Design review of an antibody Fv against a DUF3572 domain-containing protein

The target is a DUF3572 domain-containing protein from Alphaproteobacteria: MAKREPEPGLQDAETVGLAALAFLAEDAPRLGRFLALTGIGPDQLRSAADAPETLLAVLDHLLGDESLLLVFASTRGIRPETLVPAREALARTLGSETVHE

The starting Fv, numbered sequentially along each chain, is: VH: QVHLVQSGSELKKPGASVKVSCKASGYTLTDYLMKWVRQAPGQGLEWMGWISAKLDKPAYAQGFTGRFVFSLDTSVDTAFLEISSLKTEDTGIYYCATSEPEYEDGLFYYDYRLEVWGRGTLVTVSS VL: QSVLTQPPSASGTPGQSVNISCSGSSSLIRYQFMYWYQQLPGTAPKLLIYRDDERPSGVPDRFSGSKSDTSASLAISGLRSEDEADYYCATQRIYPARLLFGGGTKLTVL

Modelled complex:
Amino acid sequence: MAKREPEPGLQDAETVGLAALAFLAEDAPRLGRFLALTGIGPDQLRSAADAPETLLAVLDHLLGDESLLLVFASTRGIRPETLVPAREALARTLGSETVHE
Amino acid sequence: QVHLVQSGSELKKPGASVKVSCKASGYTLTDYLMKWVRQAPGQGLEWMGWISAKLDKPAYAQGFTGRFVFSLDTSVDTAFLEISSLKTEDTGIYYCATSEPEYEDGLFYYDYRLEVWGRGTLVTVSS
Amino acid sequence: QSVLTQPPSASGTPGQSVNISCSGSSSLIRYQFMYWYQQLPGTAPKLLIYRDDERPSGVPDRFSGSKSDTSASLAISGLRSEDEADYYCATQRIYPARLLFGGGTKLTVL
Repeated sequence: MAKREPEPGLQDAETVGLAALAFLAEDAPRLGRFLALTGIGPDQLRSAADAPETLLAVLDHLLGDESLLLVFASTRGIRPETLVPAREALARTLGSETVHE
Repeated sequence: QVHLVQSGSELKKPGASVKVSCKASGYTLTDYLMKWVRQAPGQGLEWMGWISAKLDKPAYAQGFTGRFVFSLDTSVDTAFLEISSLKTEDTGIYYCATSEPEYEDGLFYYDYRLEVWGRGTLVTVSS
Repeated sequence: QSVLTQPPSASGTPGQSVNISCSGSSSLIRYQFMYWYQQLPGTAPKLLIYRDDERPSGVPDRFSGSKSDTSASLAISGLRSEDEADYYCATQRIYPARLLFGGGTKLTVL
């Protein structure tokens, strides 16, 4: 049995995150709201698009807006409940120290 | 060009409330993100968050999600910060600040840049 | 959570140059735009540098910014007595979203 690279959970999480980012980018008002909430510009987002922090921010943005989440899920044929595990997988890649806010 | 005029100093007792105003002139407030920054006496700058007429909810930084409320009155281009149940550690200068929206790749967007500042409102909370 | 670290003080003589450093993780510095603010005593802060190295209108070119993966620097050449102030670096964090300030550097011009 051949070994796979990287871990399927993280790679699947990155794929969901990138799909979510692409979904936001399809609609200028949706992207603009995300940029305002995160305080970054389109060029900065583009250069950091695959960073775990960026994908995590995108998934949290969707998880915090039920109507937007349901549109994303319907549009991409993705079950909404898969976003929480994806978010958690991305958060683990950031968690080398304990942060309490 | 936007000018931000803040209300005067406030002296309060613990448990009271205060409402700081920040009036924009030169442009309509609906076109801007109004940002708030705190500076405790002798300390550095601390981001509190922002409010916009165009977005559904204000954004609050961690530590400011309870007793601190941002609001707007766009009819008089004025932003407000209300602090309830005041504590002595709330003593500090409260600044409003904003920047022009940016245009890039066919999008208008707002960053957290603090280009135009009010003079600050000193809130003193003491028994 | 990562922080931006600045020396608490810096000094220089009129006409010389000084650099004020700001250090942090690459997630705070490499991937984020760096901002610099000047605060003269008793006044509101003023934006000096945005997007790492850009100056707003009215800021003289003797103020300049630069950065590497884990450090940023504000350079001030041709020091003047009116440059005595506190200087803050700041970055925009993507997650959780906020502007994160350094602790500030008090610049003295001898």

All structures and changes in binding described here are computed, not measured.

The first variant swaps light arginine 93 to tryptophan. This CDR-L3 arginine forms a salt bridge with target Glu101. The variant ranks far worse, and the starting design remains the template. No reliable bound structure emerges, so lost charge and added bulk are both possible causes.

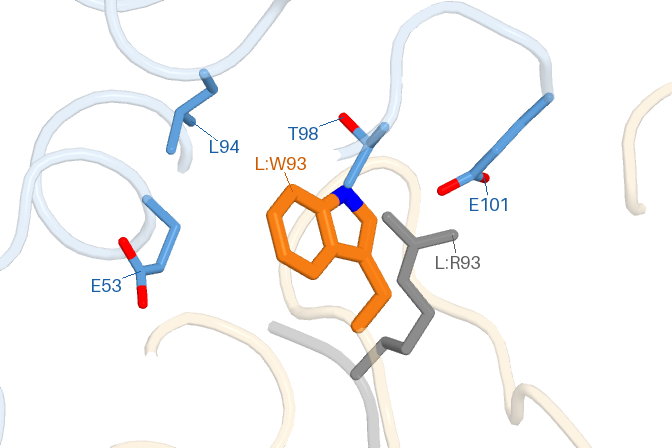
Light arginine 93 to tryptophan near target Glu53, Leu94, Thr98 and Glu101, with the old side chain gray, the new one orange and the target's residues blue. Only one of the repeated predictions is pictured each time, with dashes for its possible hydrogen bonds; the description keeps to bonds found in a majority of the models.

Heavy leucine 107 to phenylalanine changes a CDR-H3 residue lying against target Ala28 and Leu31. Predicted affinity increases, and this becomes the template. The ring keeps both contacts and adds target Gly32, Leu35 and Pro42, although heavy Gln62 lets go of target Glu101. A broad, flat side chain probably covers this nonpolar patch more fully.

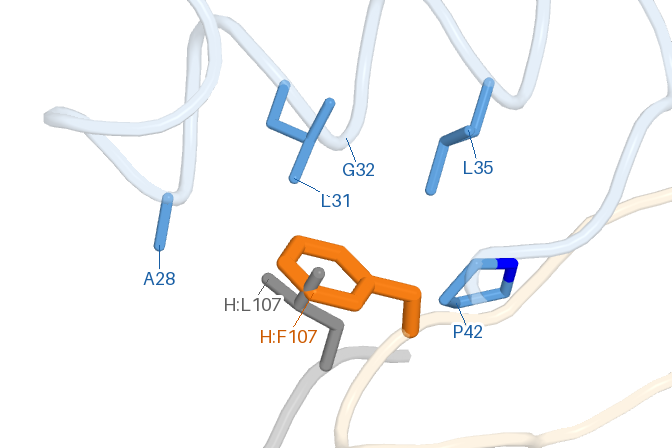
Heavy leucine 107 to phenylalanine, with target Ala28, Leu31, Gly32, Leu35 and Pro42.

The next variant pairs light phenylalanine 33 to glycine with light isoleucine 94 to phenylalanine. Phe33, in CDR-L1, rests on target Gln44, and Ile94, in CDR-L3, on target Ile40, Glu53 and Thr54. The pair ranks lower and is dropped. Gly33 only grazes Gln44, Phe94 adds target Gln44 and Ala48, and light Tyr95 loses its hydrogen bond to target Arg87. Either swap could be responsible.

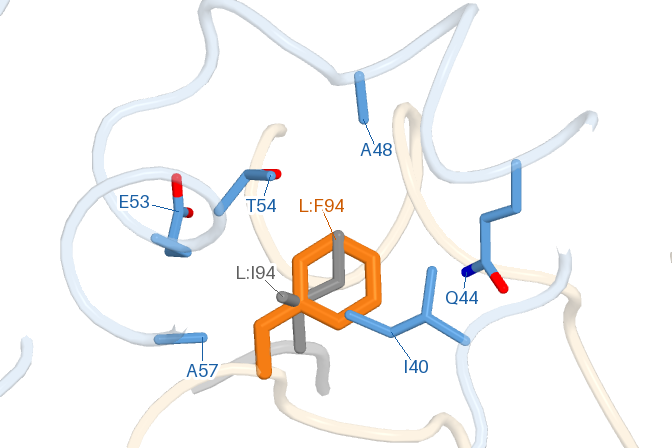
Light isoleucine 94 to phenylalanine, with target Ile40, Gln44, Ala48, Glu53 and Thr54.

Heavy tyrosine 109 to methionine replaces a CDR-H3 ring that spans target Leu35, Ile40, Gly41 and Pro42. Predicted affinity decreases, so tyrosine stays. Methionine reaches only Gly41 and Pro42, and heavy Glu104 loses its hydrogen bond to the target Asp43 backbone. The ring likely both covers the hydrophobic residues and steadies its own loop.

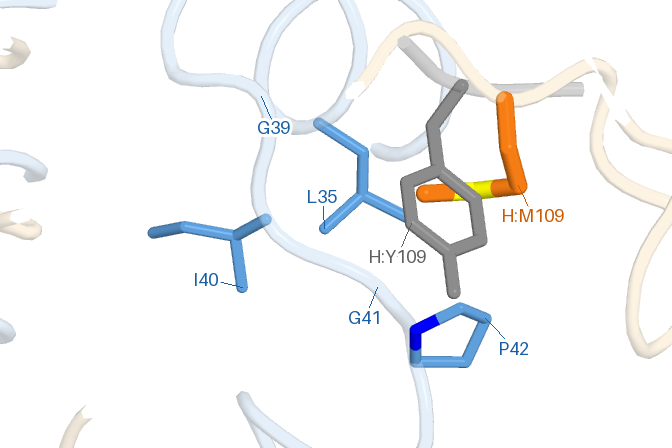
Heavy tyrosine 109 to methionine, with target Leu35, Ile40, Gly41 and Pro42.

In CDR-L1, light glutamine 32 to asparagine shortens a side chain that only brushes target Gln44 and Glu53. This variant ranks higher and takes over as the template. Asn32 itself makes little contact, but neighboring light Tyr31 now lies against target Ser47. The benefit may be indirect, with the shorter amide letting the loop settle closer.

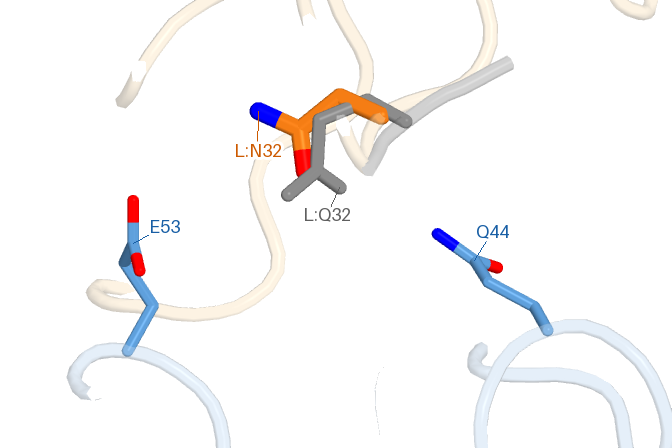
Light glutamine 32 to asparagine, with target Gln44 and Glu53.

Heavy glutamate 104 to aspartate comes together with heavy phenylalanine 107 to glutamine. Glu104 touches target Pro42 and Asp43 and hydrogen-bonds to the Asp43 backbone, while Phe107 covers its nonpolar patch. The result ranks worse, and neither swap is kept. Asp104 loses the hydrogen bond yet stays near the like charge of Asp43, and Gln107 retains only target Leu35 and Pro42. Both losses are plausible causes.

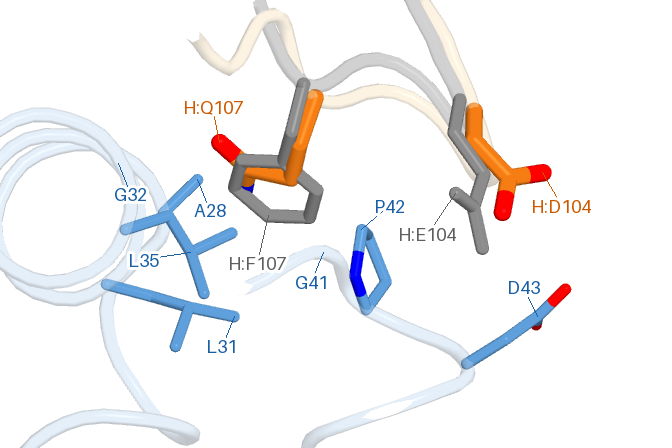
Heavy phenylalanine 107 to glutamine and heavy glutamate 104 to aspartate, with target Ala28, Leu31, Leu35, Pro42 and Asp43.

Another pair is heavy tyrosine 112 to arginine and light phenylalanine 33 to tryptophan. Tyr112, in CDR-H3, skims target Leu37, Thr38 and Gly39, and Phe33 sits on target Gln44. The ranking is about level, and the template stands. Arg112 hydrogen-bonds to the Leu37 backbone and Trp33 to Gln44. These bonds may do no more than replace bonds to water, or the swaps may offset each other.

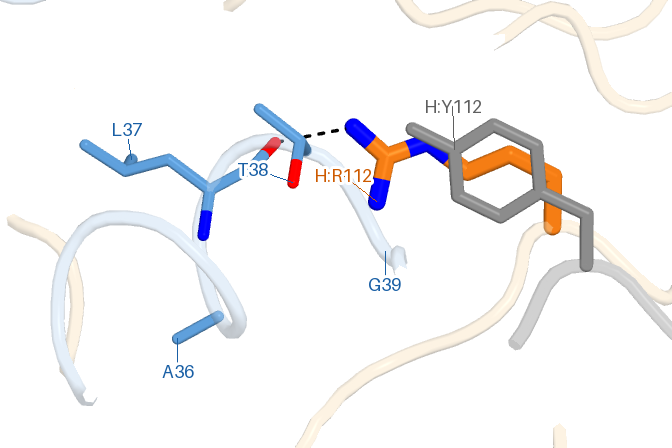
Heavy tyrosine 112 to arginine, with target Ala36, Leu37, Thr38 and Gly39.

Heavy aspartate 56 to tryptophan is combined with light phenylalanine 33 to asparagine. Asp56, in CDR-H2, makes a salt bridge with target Arg33, and light Phe33 contacts target Gln44. The combination ranks better, and both swaps enter the template. Trp56 has no lasting contact, and Asn33 hardly reaches Gln44. However, the heavy Leu55 backbone now hydrogen-bonds to target Arg33, heavy Lys57 meets target Leu37, and heavy Tyr110 meets target Ala36. The heavy chain may sit better on this helix, though neither swap can be credited alone.

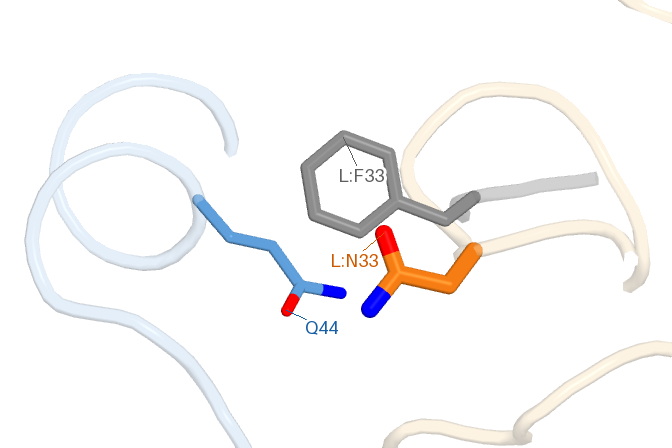
Light phenylalanine 33 to asparagine, with target Gln44.

Light isoleucine 94 to phenylalanine now appears by itself, in a template where Ile94 lies against target Glu53. It ranks lower and is set aside. The ring also reaches target Ile40, Gln44, Ala48 and Thr54, but light Tyr95 comes away from Glu53. The extra bulk may disturb its neighbor at a cost the added contacts do not repay.

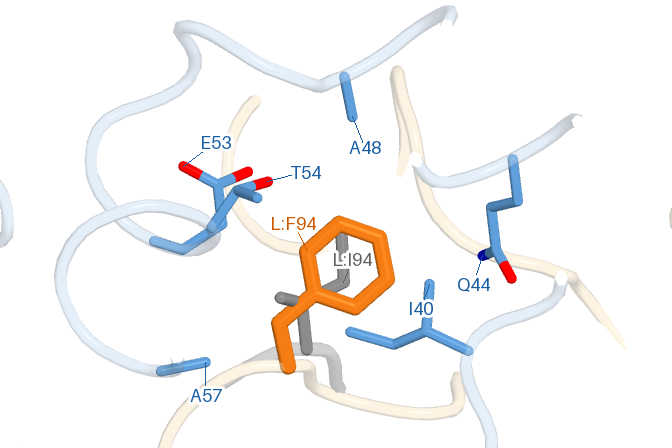
Light isoleucine 94 to phenylalanine, with target Ile40, Gln44, Ala48, Glu53 and Thr54.

Heavy tyrosine 112 to glutamine removes a ring in marginal contact with target Leu37 and Thr38. Predicted affinity decreases, and Tyr112 is retained. Gln112 finds no steady partner, and heavy Leu55 loses its hold on target Arg33, Ala36 and Leu37, although light Arg93 and Ile94 gain polar contacts with target Glu53. A large side chain here may help position the heavy loops.

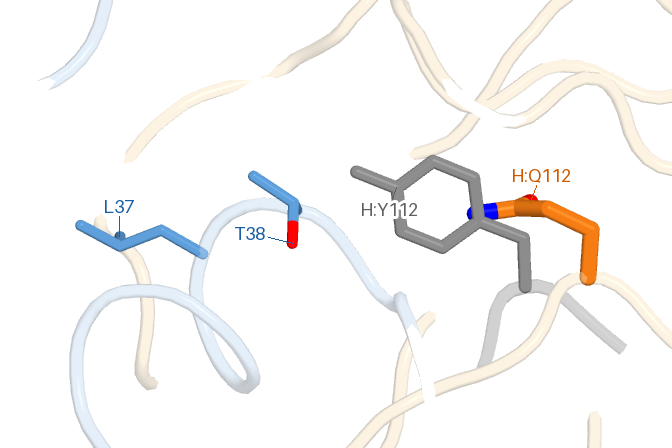
Heavy tyrosine 112 to glutamine, with target Leu37 and Thr38.

Two rings change in heavy phenylalanine 107 to histidine with light tyrosine 31 to phenylalanine. Phe107 occupies the patch around target Leu31 and Leu35. Tyr31 lies on target Ser47, Ala48 and Ala51, and its backbone hydrogen-bonds to target Gln44. Predicted affinity is essentially unchanged, as is the template. His107 gives up only target Gly32, and Phe31 keeps every contact, suggesting that similar flat shapes serve at both sites.

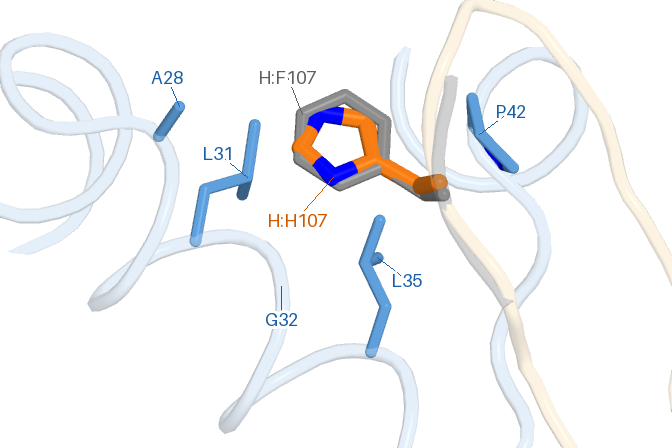
Heavy phenylalanine 107 to histidine, with target Ala28, Leu31, Gly32, Leu35 and Pro42.

Heavy phenylalanine 107 to tyrosine, on the same patch, is paired with light proline 96 to threonine, at a CDR-L3 position with no sustained target contact. This variant ranks far lower and is discarded. Tyr107 keeps all the ring's contacts and Thr96 gains none. Heavy Leu55 loses its bond to target Arg33, but the contacts do not explain so large a drop. The hydroxyl may be poorly accommodated, or the proline may be needed to shape its loop.

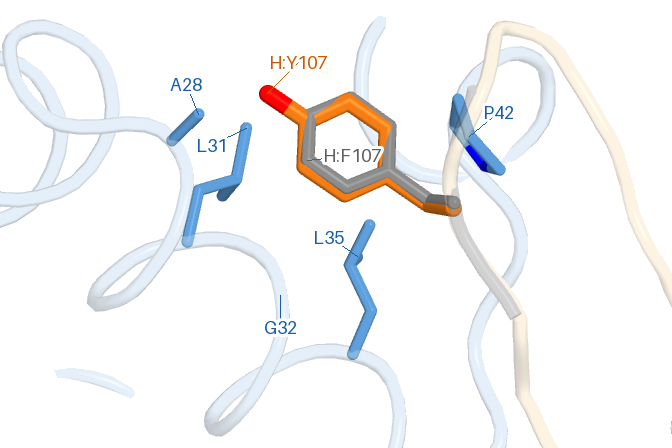
Heavy phenylalanine 107 to tyrosine, with target Ala28, Leu31, Gly32, Leu35 and Pro42.

Heavy phenylalanine 107 to serine puts a small polar residue where the ring touches target Ala28, Leu31, Gly32, Leu35 and Pro42. The template ranks better than this variant and is kept. Serine merely grazes Gly32, and heavy Glu104 and Leu55 lose their hydrogen bonds to the target. Leaving the nonpolar patch uncovered is the likely cost.

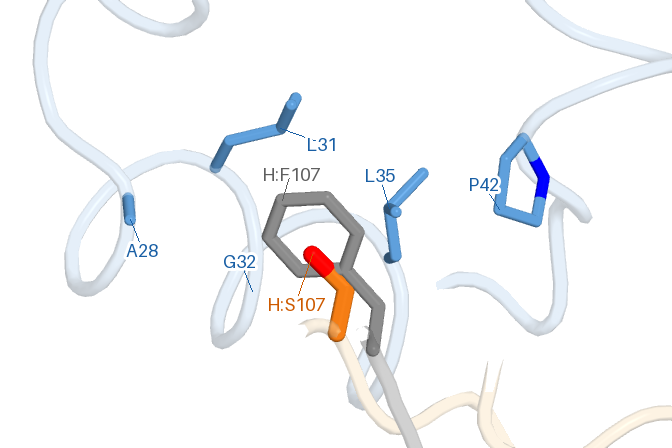
Heavy phenylalanine 107 to serine, with target Ala28, Leu31, Gly32, Leu35 and Pro42.

Light isoleucine 94 to threonine makes the residue against target Glu53 smaller and more polar. It ranks worse, so isoleucine remains. Thr94 touches target Ile40 as well as Glu53, while heavy Leu55 loses its bond to target Arg33. The local contacts offer no clear cause, but with phenylalanine also disfavored, the site seems to prefer a medium-sized hydrophobic residue.

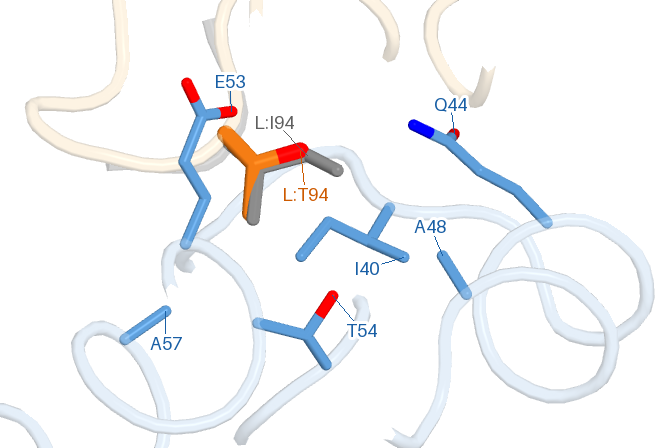
Light isoleucine 94 to threonine, with target Ile40, Ala48, Glu53 and Thr54.

Heavy aspartate 105 to methionine neutralizes a CDR-H3 residue that touches target Pro42, forms a salt bridge with target Arg46 and sits near the like charge of target Asp43. The variant ranks about the same and is not adopted. Methionine lies against Pro42 and Asp43. Losing an attraction and a repulsion together may roughly cancel.

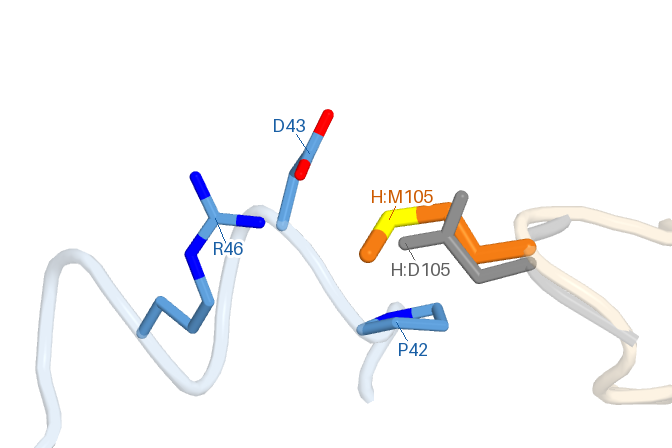
Heavy aspartate 105 to methionine, with target Pro42, Asp43 and Arg46.

Heavy phenylalanine 108 to glutamine accompanies light glutamine 92 to histidine. Phe108, in CDR-H3, lightly touches target Gly32 and Ala36, and Gln92, in CDR-L3, hydrogen-bonds to the target Gly39 backbone. Predicted affinity decreases, and the template holds. Gln108 stays peripheral, while His92 rests on Gly39 and bonds to the target Thr38 backbone instead. Heavy Leu55, heavy Lys57 and light Tyr31 each lose a contact, hinting at a shifted fit that either swap could cause.

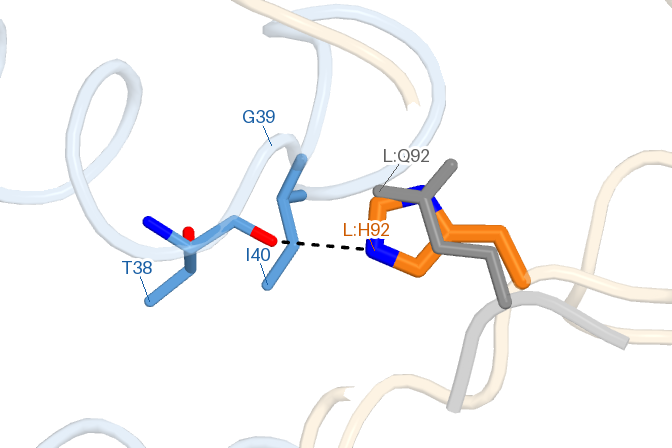
Light glutamine 92 to histidine, with target Thr38, Gly39 and Ile40.

Light tyrosine 31 to phenylalanine, taken alone, removes the hydroxyl from the ring on target Ser47, Ala48 and Ala51. The ranking hardly moves, and the template keeps tyrosine. All those contacts persist, as does the backbone bond to target Gln44, so the hydroxyl appears dispensable. This also suggests that heavy His107 was close to neutral in the earlier pair.

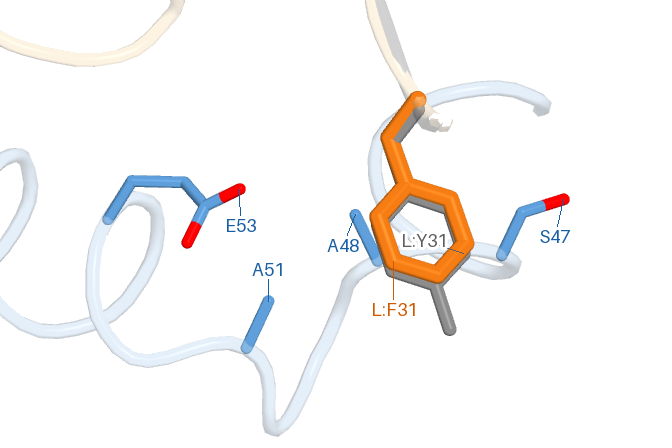
Light tyrosine 31 to phenylalanine, with target Ser47, Ala48, Ala51 and Glu53.

The best design carries heavy leucine 107 to phenylalanine, heavy aspartate 56 to tryptophan, light glutamine 32 to asparagine and light phenylalanine 33 to asparagine. It ranks far higher than the start, and its interface is modelled with confidence: VH: QVHLVQSGSELKKPGASVKVSCKASGYTLTDYLMKWVRQAPGQGLEWMGWISAKLWKPAYAQGFTGRFVFSLDTSVDTAFLEISSLKTEDTGIYYCATSEPEYEDGFFYYDYRLEVWGRGTLVTVSS VL: QSVLTQPPSASGTPGQSVNISCSGSSSLIRYNNMYWYQQLPGTAPKLLIYRDDERPSGVPDRFSGSKSDTSASLAISGLRSEDEADYYCATQRIYPARLLFGGGTKLTVL

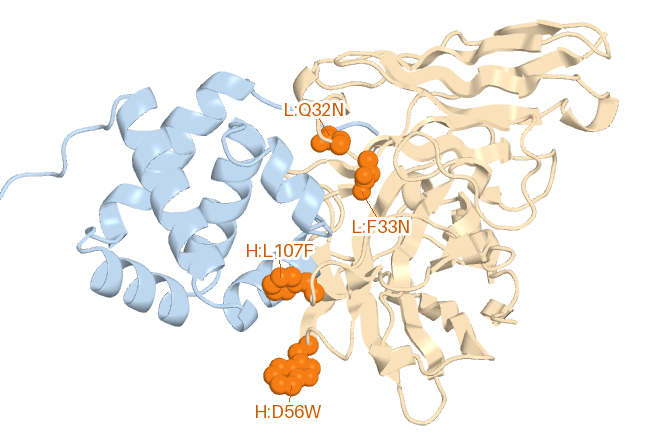
The whole final complex, with the target pale blue, the binder pale orange and the side chains that differ from the start as orange spheres.

The predictions favor flat rings from CDR-H3 over the target's nonpolar surface from Ala28 to Pro42: phenylalanine at heavy 107, where histidine seems tolerated, and tyrosine at heavy 109. Heavy Glu104 and light Gln92 bond to the target backbone and are best kept, though each was changed only in a pair. The light chain does well with either tyrosine or phenylalanine at 31, asparagine at 32 and isoleucine at 94. Light Tyr95 lies on target Glu53, Leu56, Ala57 and Asp60, but was never varied. Heavy Trp56 and light Asn33 are supported only together, and the salt bridges from heavy 56 and 105 appear expendable.

The predictions disfavor serine at heavy 107, methionine at heavy 109, glutamine at heavy 112, and phenylalanine or threonine at light 94. Above all, they argue against tryptophan at light 93 and against combining heavy Tyr107 with light Thr96.